Our target is ribonuclease VapC from Treponema, or possibly one domain of it, and our binder is a nanobody of 113 residues.

Target sequence: MKAIYLLDTNVISEFAKKIPNEHVLERYYANETRCAIPAVVWQELIYGLEKMPEGKGRCIVADAIENLRSNMDIIPYDAFAAGICGELLARCDAAGTPSSYADTQIAAIAVANNMILVTHNERDFAALCKISMLKIEDWAR

Starting nanobody: EVQLVESGGGVVQPGGSLRLSCVASRIDFDLLIMAWYRQTPGNQRDWLATIIIAGGTIYADSVKGRFTVSRDNAKNTVYLQMNSLRPEDTALYYCRDFLLGYWGQGTLVTVSS

In silico complex, binder last:
């Protein structure tokens, strides 16, 4: 199936919790074959792994990241997305509501691929939603 | 390294019940999220139910009210109680851990009159 949901790091992190949010679980499993992660989020996961000290904990995280790579599309930050990102950054600046490079790169990937960004942190993307076609869902409800 | 083994499949009449088990071995950590899937020939695996280590459960609409997932953390075992079985429930049933994505070998359930 073609992916329609783009998952932010905070959604992926939910699954490492002892008591994950039930609504997030329900939405994920109902849409499991339609989820992808942006390359920027992939970068964050690899960075986190590379900072871990050697040991069993690092090995477990490395295996989990390999599982993720095997089962989800990683959506690239390519030239088309980068062009959109540049425009979004400029629009946010002009509106007086600057957005971080990382959040804007994630938003640009979603817009470039006509995907819905899934995040628990809607406030970080509010400015971007005002000035673009960015669609966001919060699966925690 | 982690090994998941499903069991309890078999042949049952419509309306019948079966209880599947999934035993995890060679594991040095808690399996926080475990799920059941099923697969028919030529189709993708369908998600059925998920259970977290604290006991919370969620179900696909297709099995809600008929299937119950449970776990015994001391035995590293997850169960799927299947009631009111129908011919369309005939499939190979798998368990899977979320974090590492290991699959078991599957256990066959056949519902036939």
């Amino acid at each position: 199936m073609k992916a329609i949901y783009l998952l932010d790091t905070n959604v992926i992190s939910e699954f490492a919790k002892k008591i994950p949010n039930e609504h997030v679980l329900e939405r994920y499993y109902a849409n499991e074959t339609r989820c992808a992660i942006p390359a920027v989020v992939w970068q964050e996961l690899i960075y986190g792994l590379e900072k871990m000290p050697e040991g069993k904990g690092r090995c477990i995280v490395a295996d989990a990241i390999e599982n993720l790579r095997s089962n989800m599309d990683i959506i690239p930050y390519d030239a088309f997305a980068a062009g959109i990102c540049g425009e979004l950054l400029a629009r946010c600046d002009a509106a007086g509501t600057p957005s971080s490079y990382a959040d804007t790169q994630i938003a640009a990937i979603a817009v470039a691929n006509n995907m819905i960004l899934v995040t628990h942190n809607e406030r970080d993307f509010a400015a971007l939603c005002k000035i673009s076609m960015l669609k966001i869902e919060d699966w925690a409800r | 390294e982690v090994q998941l083994v499903e069991s309890g499949g078999g042949v049952v009449q419509p309306g019948g019940s079966l209880r599947l088990s999934c035993v995890a071995s060679r594991i040095d950590f808690d399996l926080l999220i475990m799920a059941w899937y099923r697969q028919t020939p030529g189709n993708q695996r369908d998600w059925l139910a998920t259970i977290i280590i604290a006991g919370g459960t969620i179900y696909a609409d297709s099995v809600k009210g008929r299937f119950t997932v449970s776990r015994d953390n001391a035995k590293n075992t997850v169960y799927l109680q299947m009631n009111s079985l129908r011919p369309e429930d005939t499939a190979l049933y798998y368990c899977r851990d979320f974090l590492l994505g290991y699959w078991g070998q599957g256990t066959l359930v056949t519902v036939s009159s």

The site is largely helical. The target offers nonpolar surface at Phe15, Leu25, Tyr28, Tyr29 and Ile60, acids at Glu32 and Asp63, and a loop from Lys17 to Pro20. Numbering runs sequentially along each chain, rather than by an antibody scheme, and every replacement is in the nanobody. The structures are predictions, and the binding outcomes are computed from them, not measured.

## Round 1: Leu100→Arg

We begin in CDR3, where Leu100 rests against the target's Asp63. Replacing it with arginine is predicted to stabilize the complex, and this becomes the running best.

Arg100 forms a salt bridge with Asp63 and also reaches the target's Ile60. Arginine probably suits both neighbours, offering a positive tip to the acid and a greasy stem to the isoleucine.

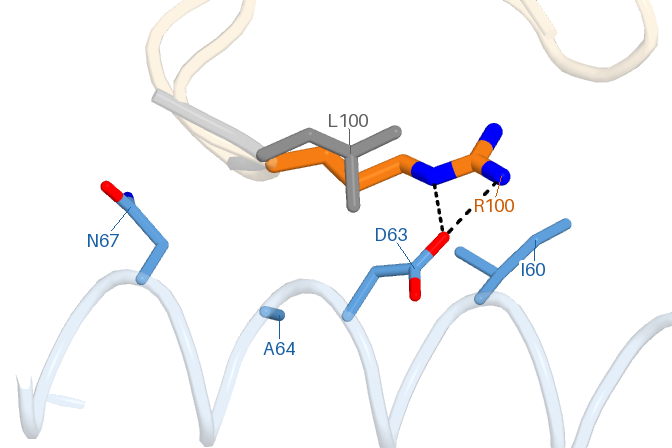
Leu100→Arg beside Ile60, Asp63, Ala64 and Asn67, with the old side chain gray, the new one orange and target residues blue. Dashes in these pictures mark polar contacts in a single prediction; only those that persist from model to model count as bonds in the text.

## Round 2: Ile53→Ser

Ile53, in CDR2, only grazes the target's Lys18. Serine here brings a large predicted loss.

The model cannot place this variant reliably, so we have no new contacts to read. The isoleucine may matter more than its light touch suggests.

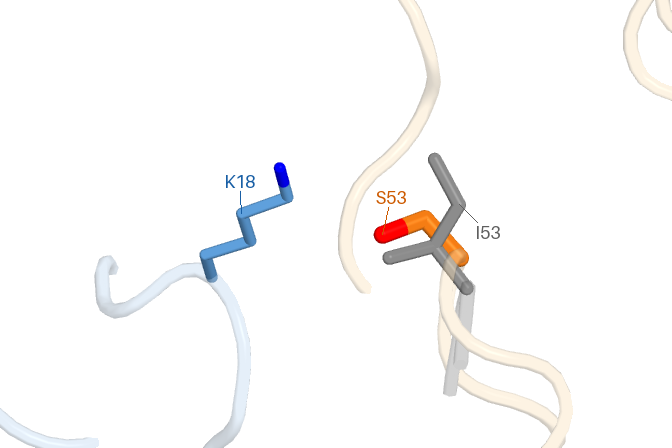
Ile53→Ser near the target's Lys18.

## Round 3: Ile33→Asn, Ile53→Ser, Ile58→Leu

Ile33 in CDR1 lies against the target's Phe15, Ile53 grazes Lys18, and Ile58 in CDR2 covers Leu25, Glu26 and Tyr29. With all three replaced, we expect a weaker binder.

Ser53 hydrogen-bonds to the backbone of target Lys18, but Asn33 merely brushes Phe15 and Pro20, and Leu58 loses Tyr29. Thinner nonpolar contact may be the cost, though we cannot single out one replacement.

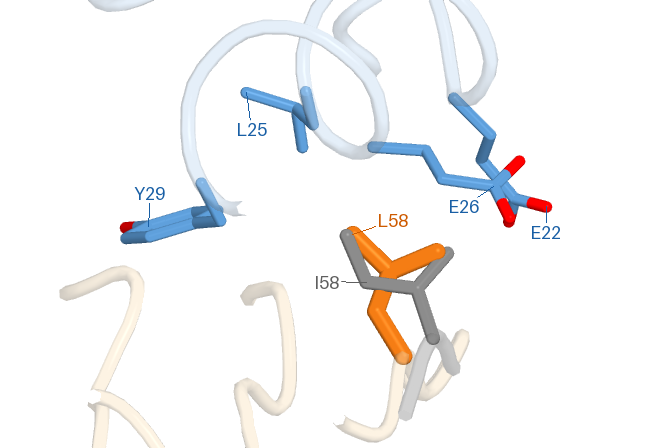
Ile58→Leu with target residues Glu22, Leu25, Glu26 and Tyr29.

## Round 4: Tyr102→His

Tyr102, in CDR3, makes light contact with the target's Asp63. The histidine variant is less likely to bind, by the model.

His102 finds no lasting partner, and the nanobody's Phe98, Leu99 and Arg100 lose contact with target Tyr29, Ala16 and Ile60, respectively. The larger ring may help seat the loop.

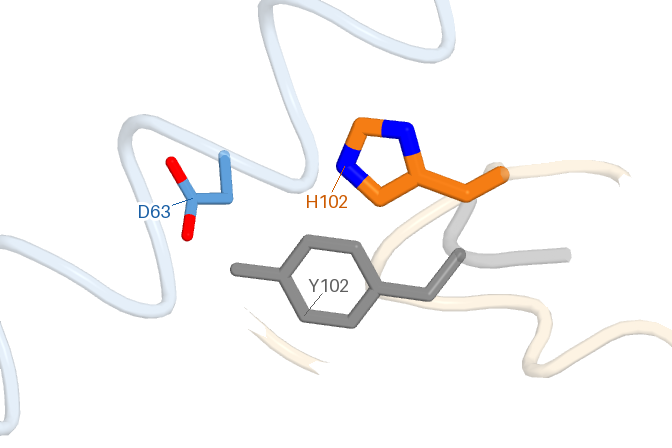
Tyr102→His near the target's Asp63.

## Round 5: Arg100→Phe

Arg100 touches the target's Ile60 and pairs with Asp63. Phenylalanine in its place is predicted to destabilize the complex.

The ring lies against Asp63, but the salt bridge and the Ile60 contact are gone. Like the original leucine, it has no charge to offer the acid, which may explain why both trail arginine.

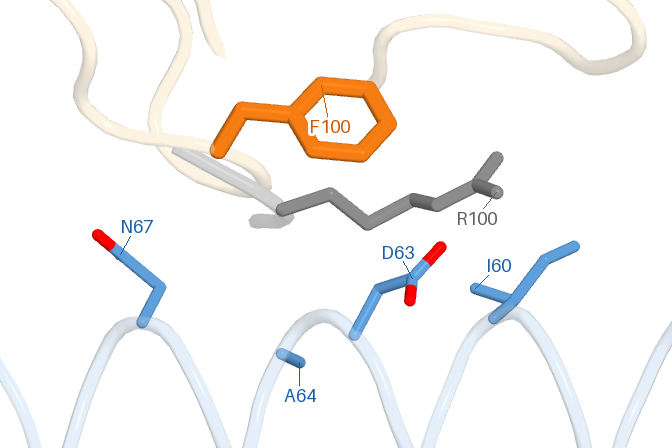
Arg100→Phe among target residues Ile60, Asp63, Ala64 and Asn67.

## Round 6: Ile52→Leu

Ile52, in CDR2, sits against the target's Pro20. With leucine, the nanobody is predicted to bind more weakly.

Leu52 meets target Glu22 instead. New polar contacts appear elsewhere, but binder Ile33 leaves Phe15 and Arg100 loses its salt bridge. Moving a branch in the side chain seems enough to disturb the wider fit.

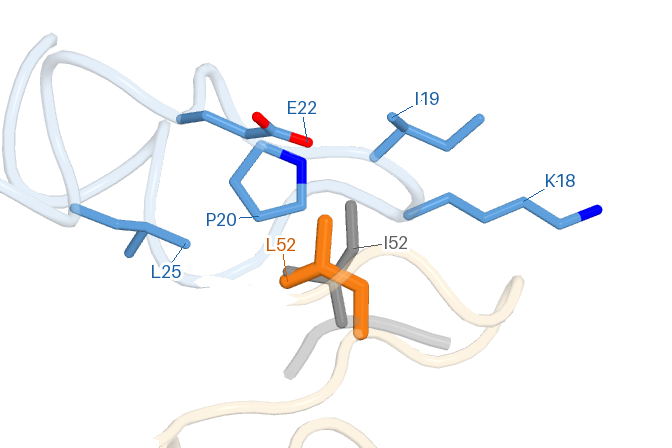
Ile52→Leu with the target's Lys18, Ile19, Pro20, Glu22 and Leu25.

## Round 7: Asp30→Gly

In the running best, Asp30 of CDR1 makes a salt bridge with the target's Lys18. Glycine leaves the design far less likely to bind, by the model.

No dependable binding arrangement emerges. Glycine removes the charge and may loosen the loop, and either could contribute.

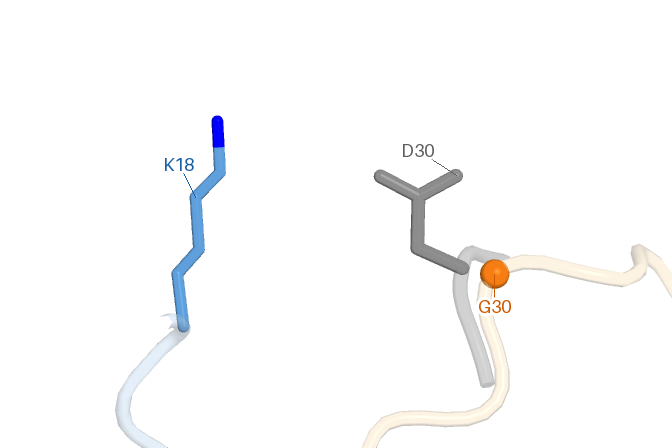
Asp30→Gly near the target's Lys18.

## Round 8: Arg96→Lys

Arg96, in CDR3, forms a salt bridge with the target's Glu32. Lysine gives a predicted gain, so the running best now carries Lys96 and Arg100.

Lys96 only skims Glu32, while binder Phe98 and Leu99 lose their contacts with target Tyr29 and Ala16. The contacts do not explain this improvement.

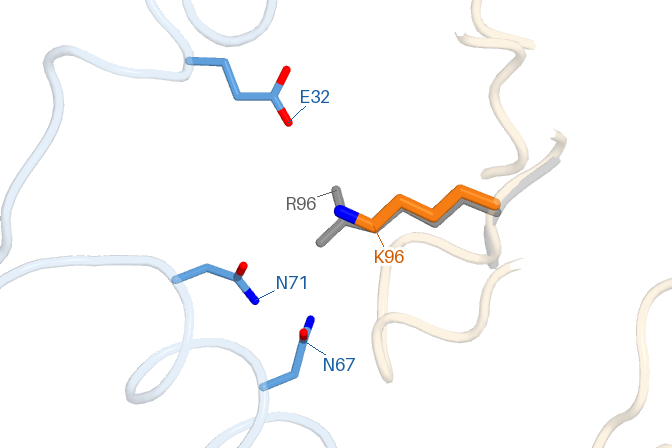
Arg96→Lys with target residues Glu32, Asn67 and Asn71.

## Round 9: Thr50→Met

Thr50, in CDR2, leans on the target's Tyr29. The methionine variant is expected to be a much weaker binder.

Met50 keeps Tyr29 and reaches target Leu25, but the nanobody's Ile58 loses Tyr29. Although contacts also appear in CDR3, the longer side chain may crowd a spot that threonine fits.

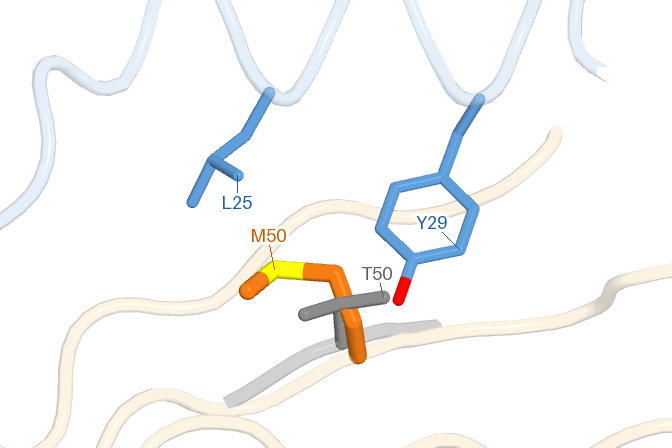
Thr50→Met beside the target's Leu25 and Tyr29.

## Round 10: Ile33→Leu, Ala35→Lys, Ile52→Val

Ile33 touches the target's Phe15, Ala35 just reaches Tyr29, and Ile52 lies along Ile19 and Pro20. Together, these replacements are predicted to destabilize the complex severely.

The model settles on no trustworthy placement. A long, charged lysine might fit poorly beside the tyrosine, but none of these replacements is tested alone.

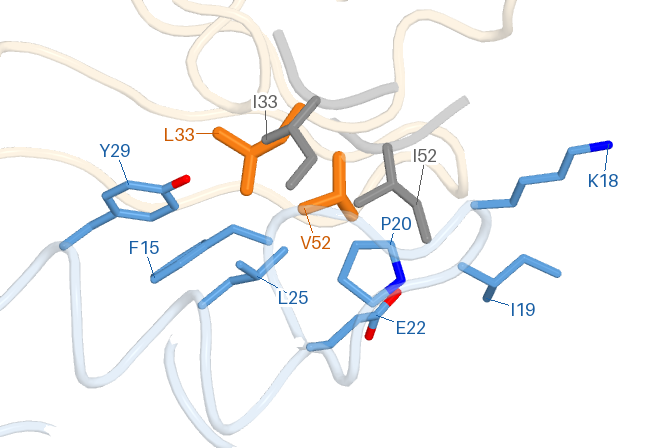
Ile52→Val and Ile33→Leu with target residues including Phe15, Ile19, Pro20 and Tyr29.

## Round 11: Ile58→Val, Arg100→Lys, Gly101→Ser

Ile58 spans the target's Leu25, Glu26 and Tyr29, Arg100 engages Ile60 and Asp63, and Gly101 grazes Asn67. The combination is a large predicted loss.

Val58 trades target Tyr29 for Glu22, Lys100 keeps the salt bridge but loses Ile60, and Ser101 brushes Asn67 and Ser70. Binder Leu99 also loses its backbone hydrogen bond to Asn67. Any of these could contribute, and keeping the positive charge does not rescue the set.

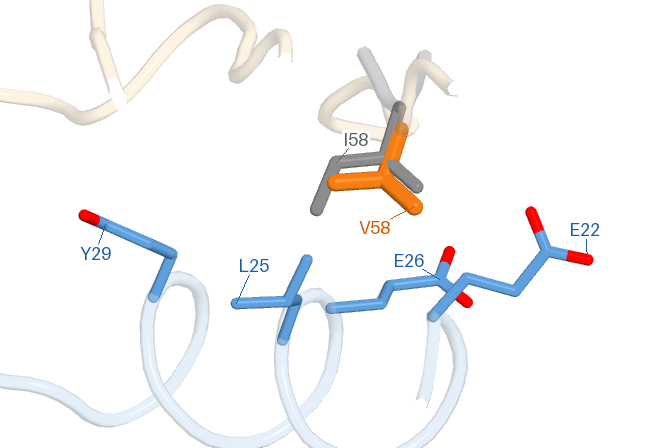
Ile58→Val with the target's Glu22, Leu25, Glu26 and Tyr29.

## Round 12: Ile33→Asn

Here Ile33, which rests against the target's Phe15, is replaced on its own. The result is predicted to bind more weakly.

Asn33 makes only glancing contact with target Lys17, Lys18 and Pro20, and Arg100 loses its salt bridge, though Lys96 gains one. The amide seems to give up nonpolar contact without finding a firm partner.

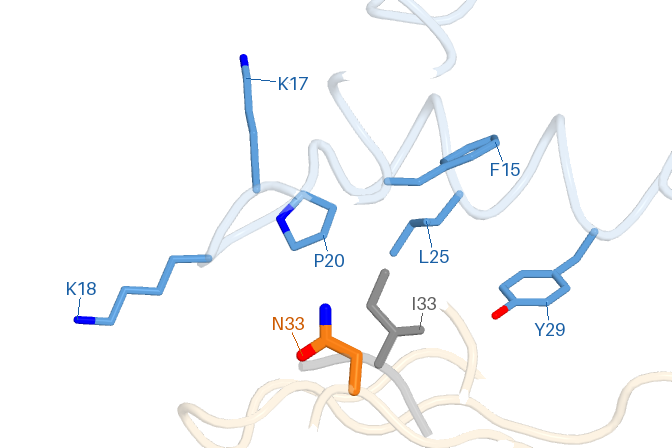
Ile33→Asn among target residues including Phe15, Lys17, Lys18 and Pro20.

## Round 13: Ile53→Ser

We return to Ile53 and its light contact with the target's Lys18, now with Lys96 in place. Serine is again expected to make a far weaker binder.

Ser53 still grazes Lys18, and binder Leu32 leaves target Ala16. That hardly accounts for so large a drop. Perhaps isoleucine supports the shape of CDR2.

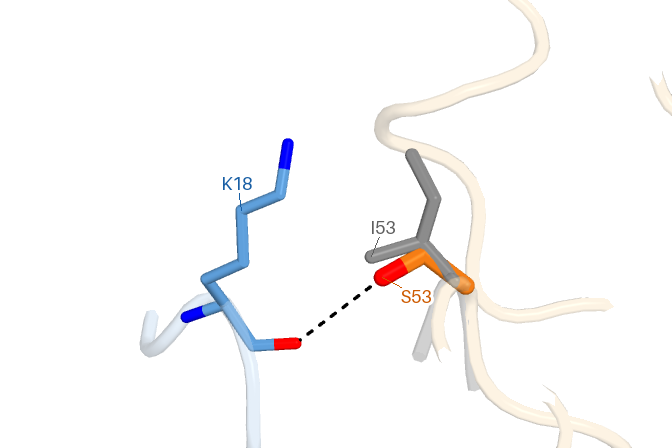
Ile53→Ser beside the target's Lys18.

## Round 14: Asp28→Ala, Ile53→Ala, Gly101→Pro

All three old residues make slight contacts: Asp28 with the target's Lys56 and Ile60, Ile53 with Lys18, and Gly101 with Asn67. By the model, this variant is much less likely to bind.

Neither alanine keeps a steady contact. Pro101 presses against Asn67, while binder Leu99 loses target Ala64. Proline may constrain CDR3, and shrinking Ile53 echoes earlier losses, but we cannot separate the effects.

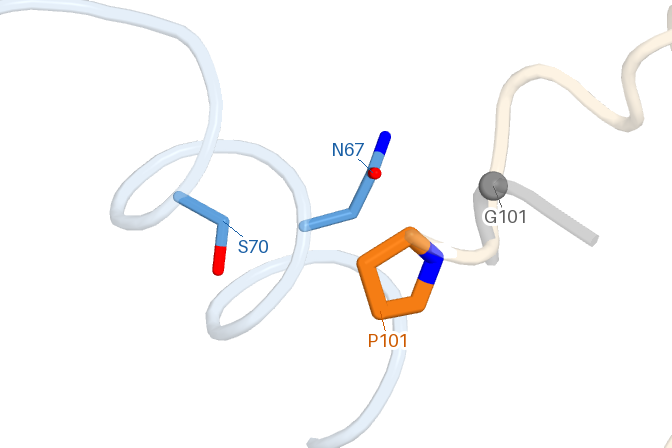
Gly101→Pro with the target's Asn67 and Ser70.

## Round 15: Ile33→Asn, Ala54→Asn, Gly56→Ser

Ile33 contacts the target's Phe15, while in CDR2 Ala54 brushes Lys18 and Ile19, and Gly56 skims Glu22. The trio is predicted to bind more tightly and becomes the running best.

Asn33 now hydrogen-bonds to the backbone of target Lys18, Asn54 lies against Ile19, and Ser56 still only skims Glu22. Binder Thr50 gains a hydrogen bond to Tyr29 and Ile52 reaches Leu25, although Arg100 loses its salt bridge. Asn33 alone was a predicted loss, so one or both CDR2 replacements seem necessary, perhaps by settling the nanobody against the target's loop.

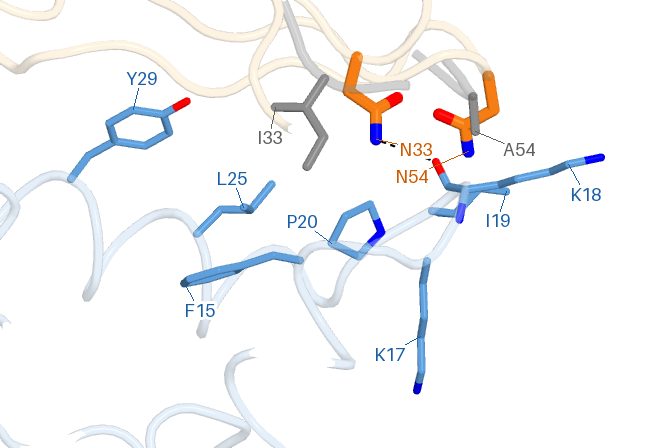
Ile33→Asn and Ala54→Asn with target residues including Phe15, Lys18, Ile19 and Pro20.

## What this target wants

The best design overall carries Ile33→Asn, Ala54→Asn, Gly56→Ser, Arg96→Lys and Leu100→Arg. Its interface is confidently modelled, and it is expected to be a far stronger binder than the start.

Final nanobody: EVQLVESGGGVVQPGGSLRLSCVASRIDFDLLNMAWYRQTPGNQRDWLATIIINGSTIYADSVKGRFTVSRDNAKNTVYLQMNSLRPEDTALYYCKDFLRGYWGQGTLVTVSS

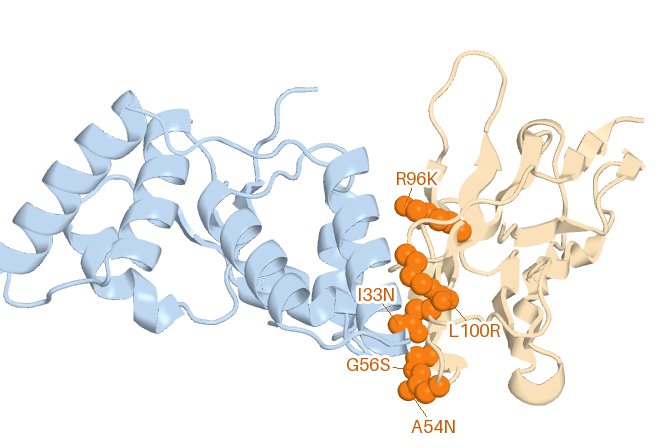
The final complex, with the target pale blue, the nanobody pale orange and the changed side chains as orange spheres.

The predictions favor close nonpolar cover of the target's Leu25 and Tyr29, shared among the nanobody's Trp47, Thr50, Ile52, Ile58 and Phe98. Phe98 also covers Phe15 and Tyr28, and its backbone, like that of Leu99, hydrogen-bonds to Asn67. Binder Tyr37 hydrogen-bonds to target Glu32. Trp47, Tyr37, Phe98 and Leu99 are never varied, so their roles rest on the structures alone.

Around the target's Ile60 and Asp63, the model prefers arginine at binder position 100, even without a lasting salt bridge, and tyrosine at 102. It also prefers lysine to arginine at 96. Along the target's Lys18 loop, it favors keeping Asp30 and Ile53, and rewards Asn33 only in the company of Asn54 and Ser56.

The predictions argue against methionine at binder position 50, leucine at 52, glycine at 30 and small side chains at 53. They also warn against treating a light contact as dispensable, or judging a replacement apart from its neighbours.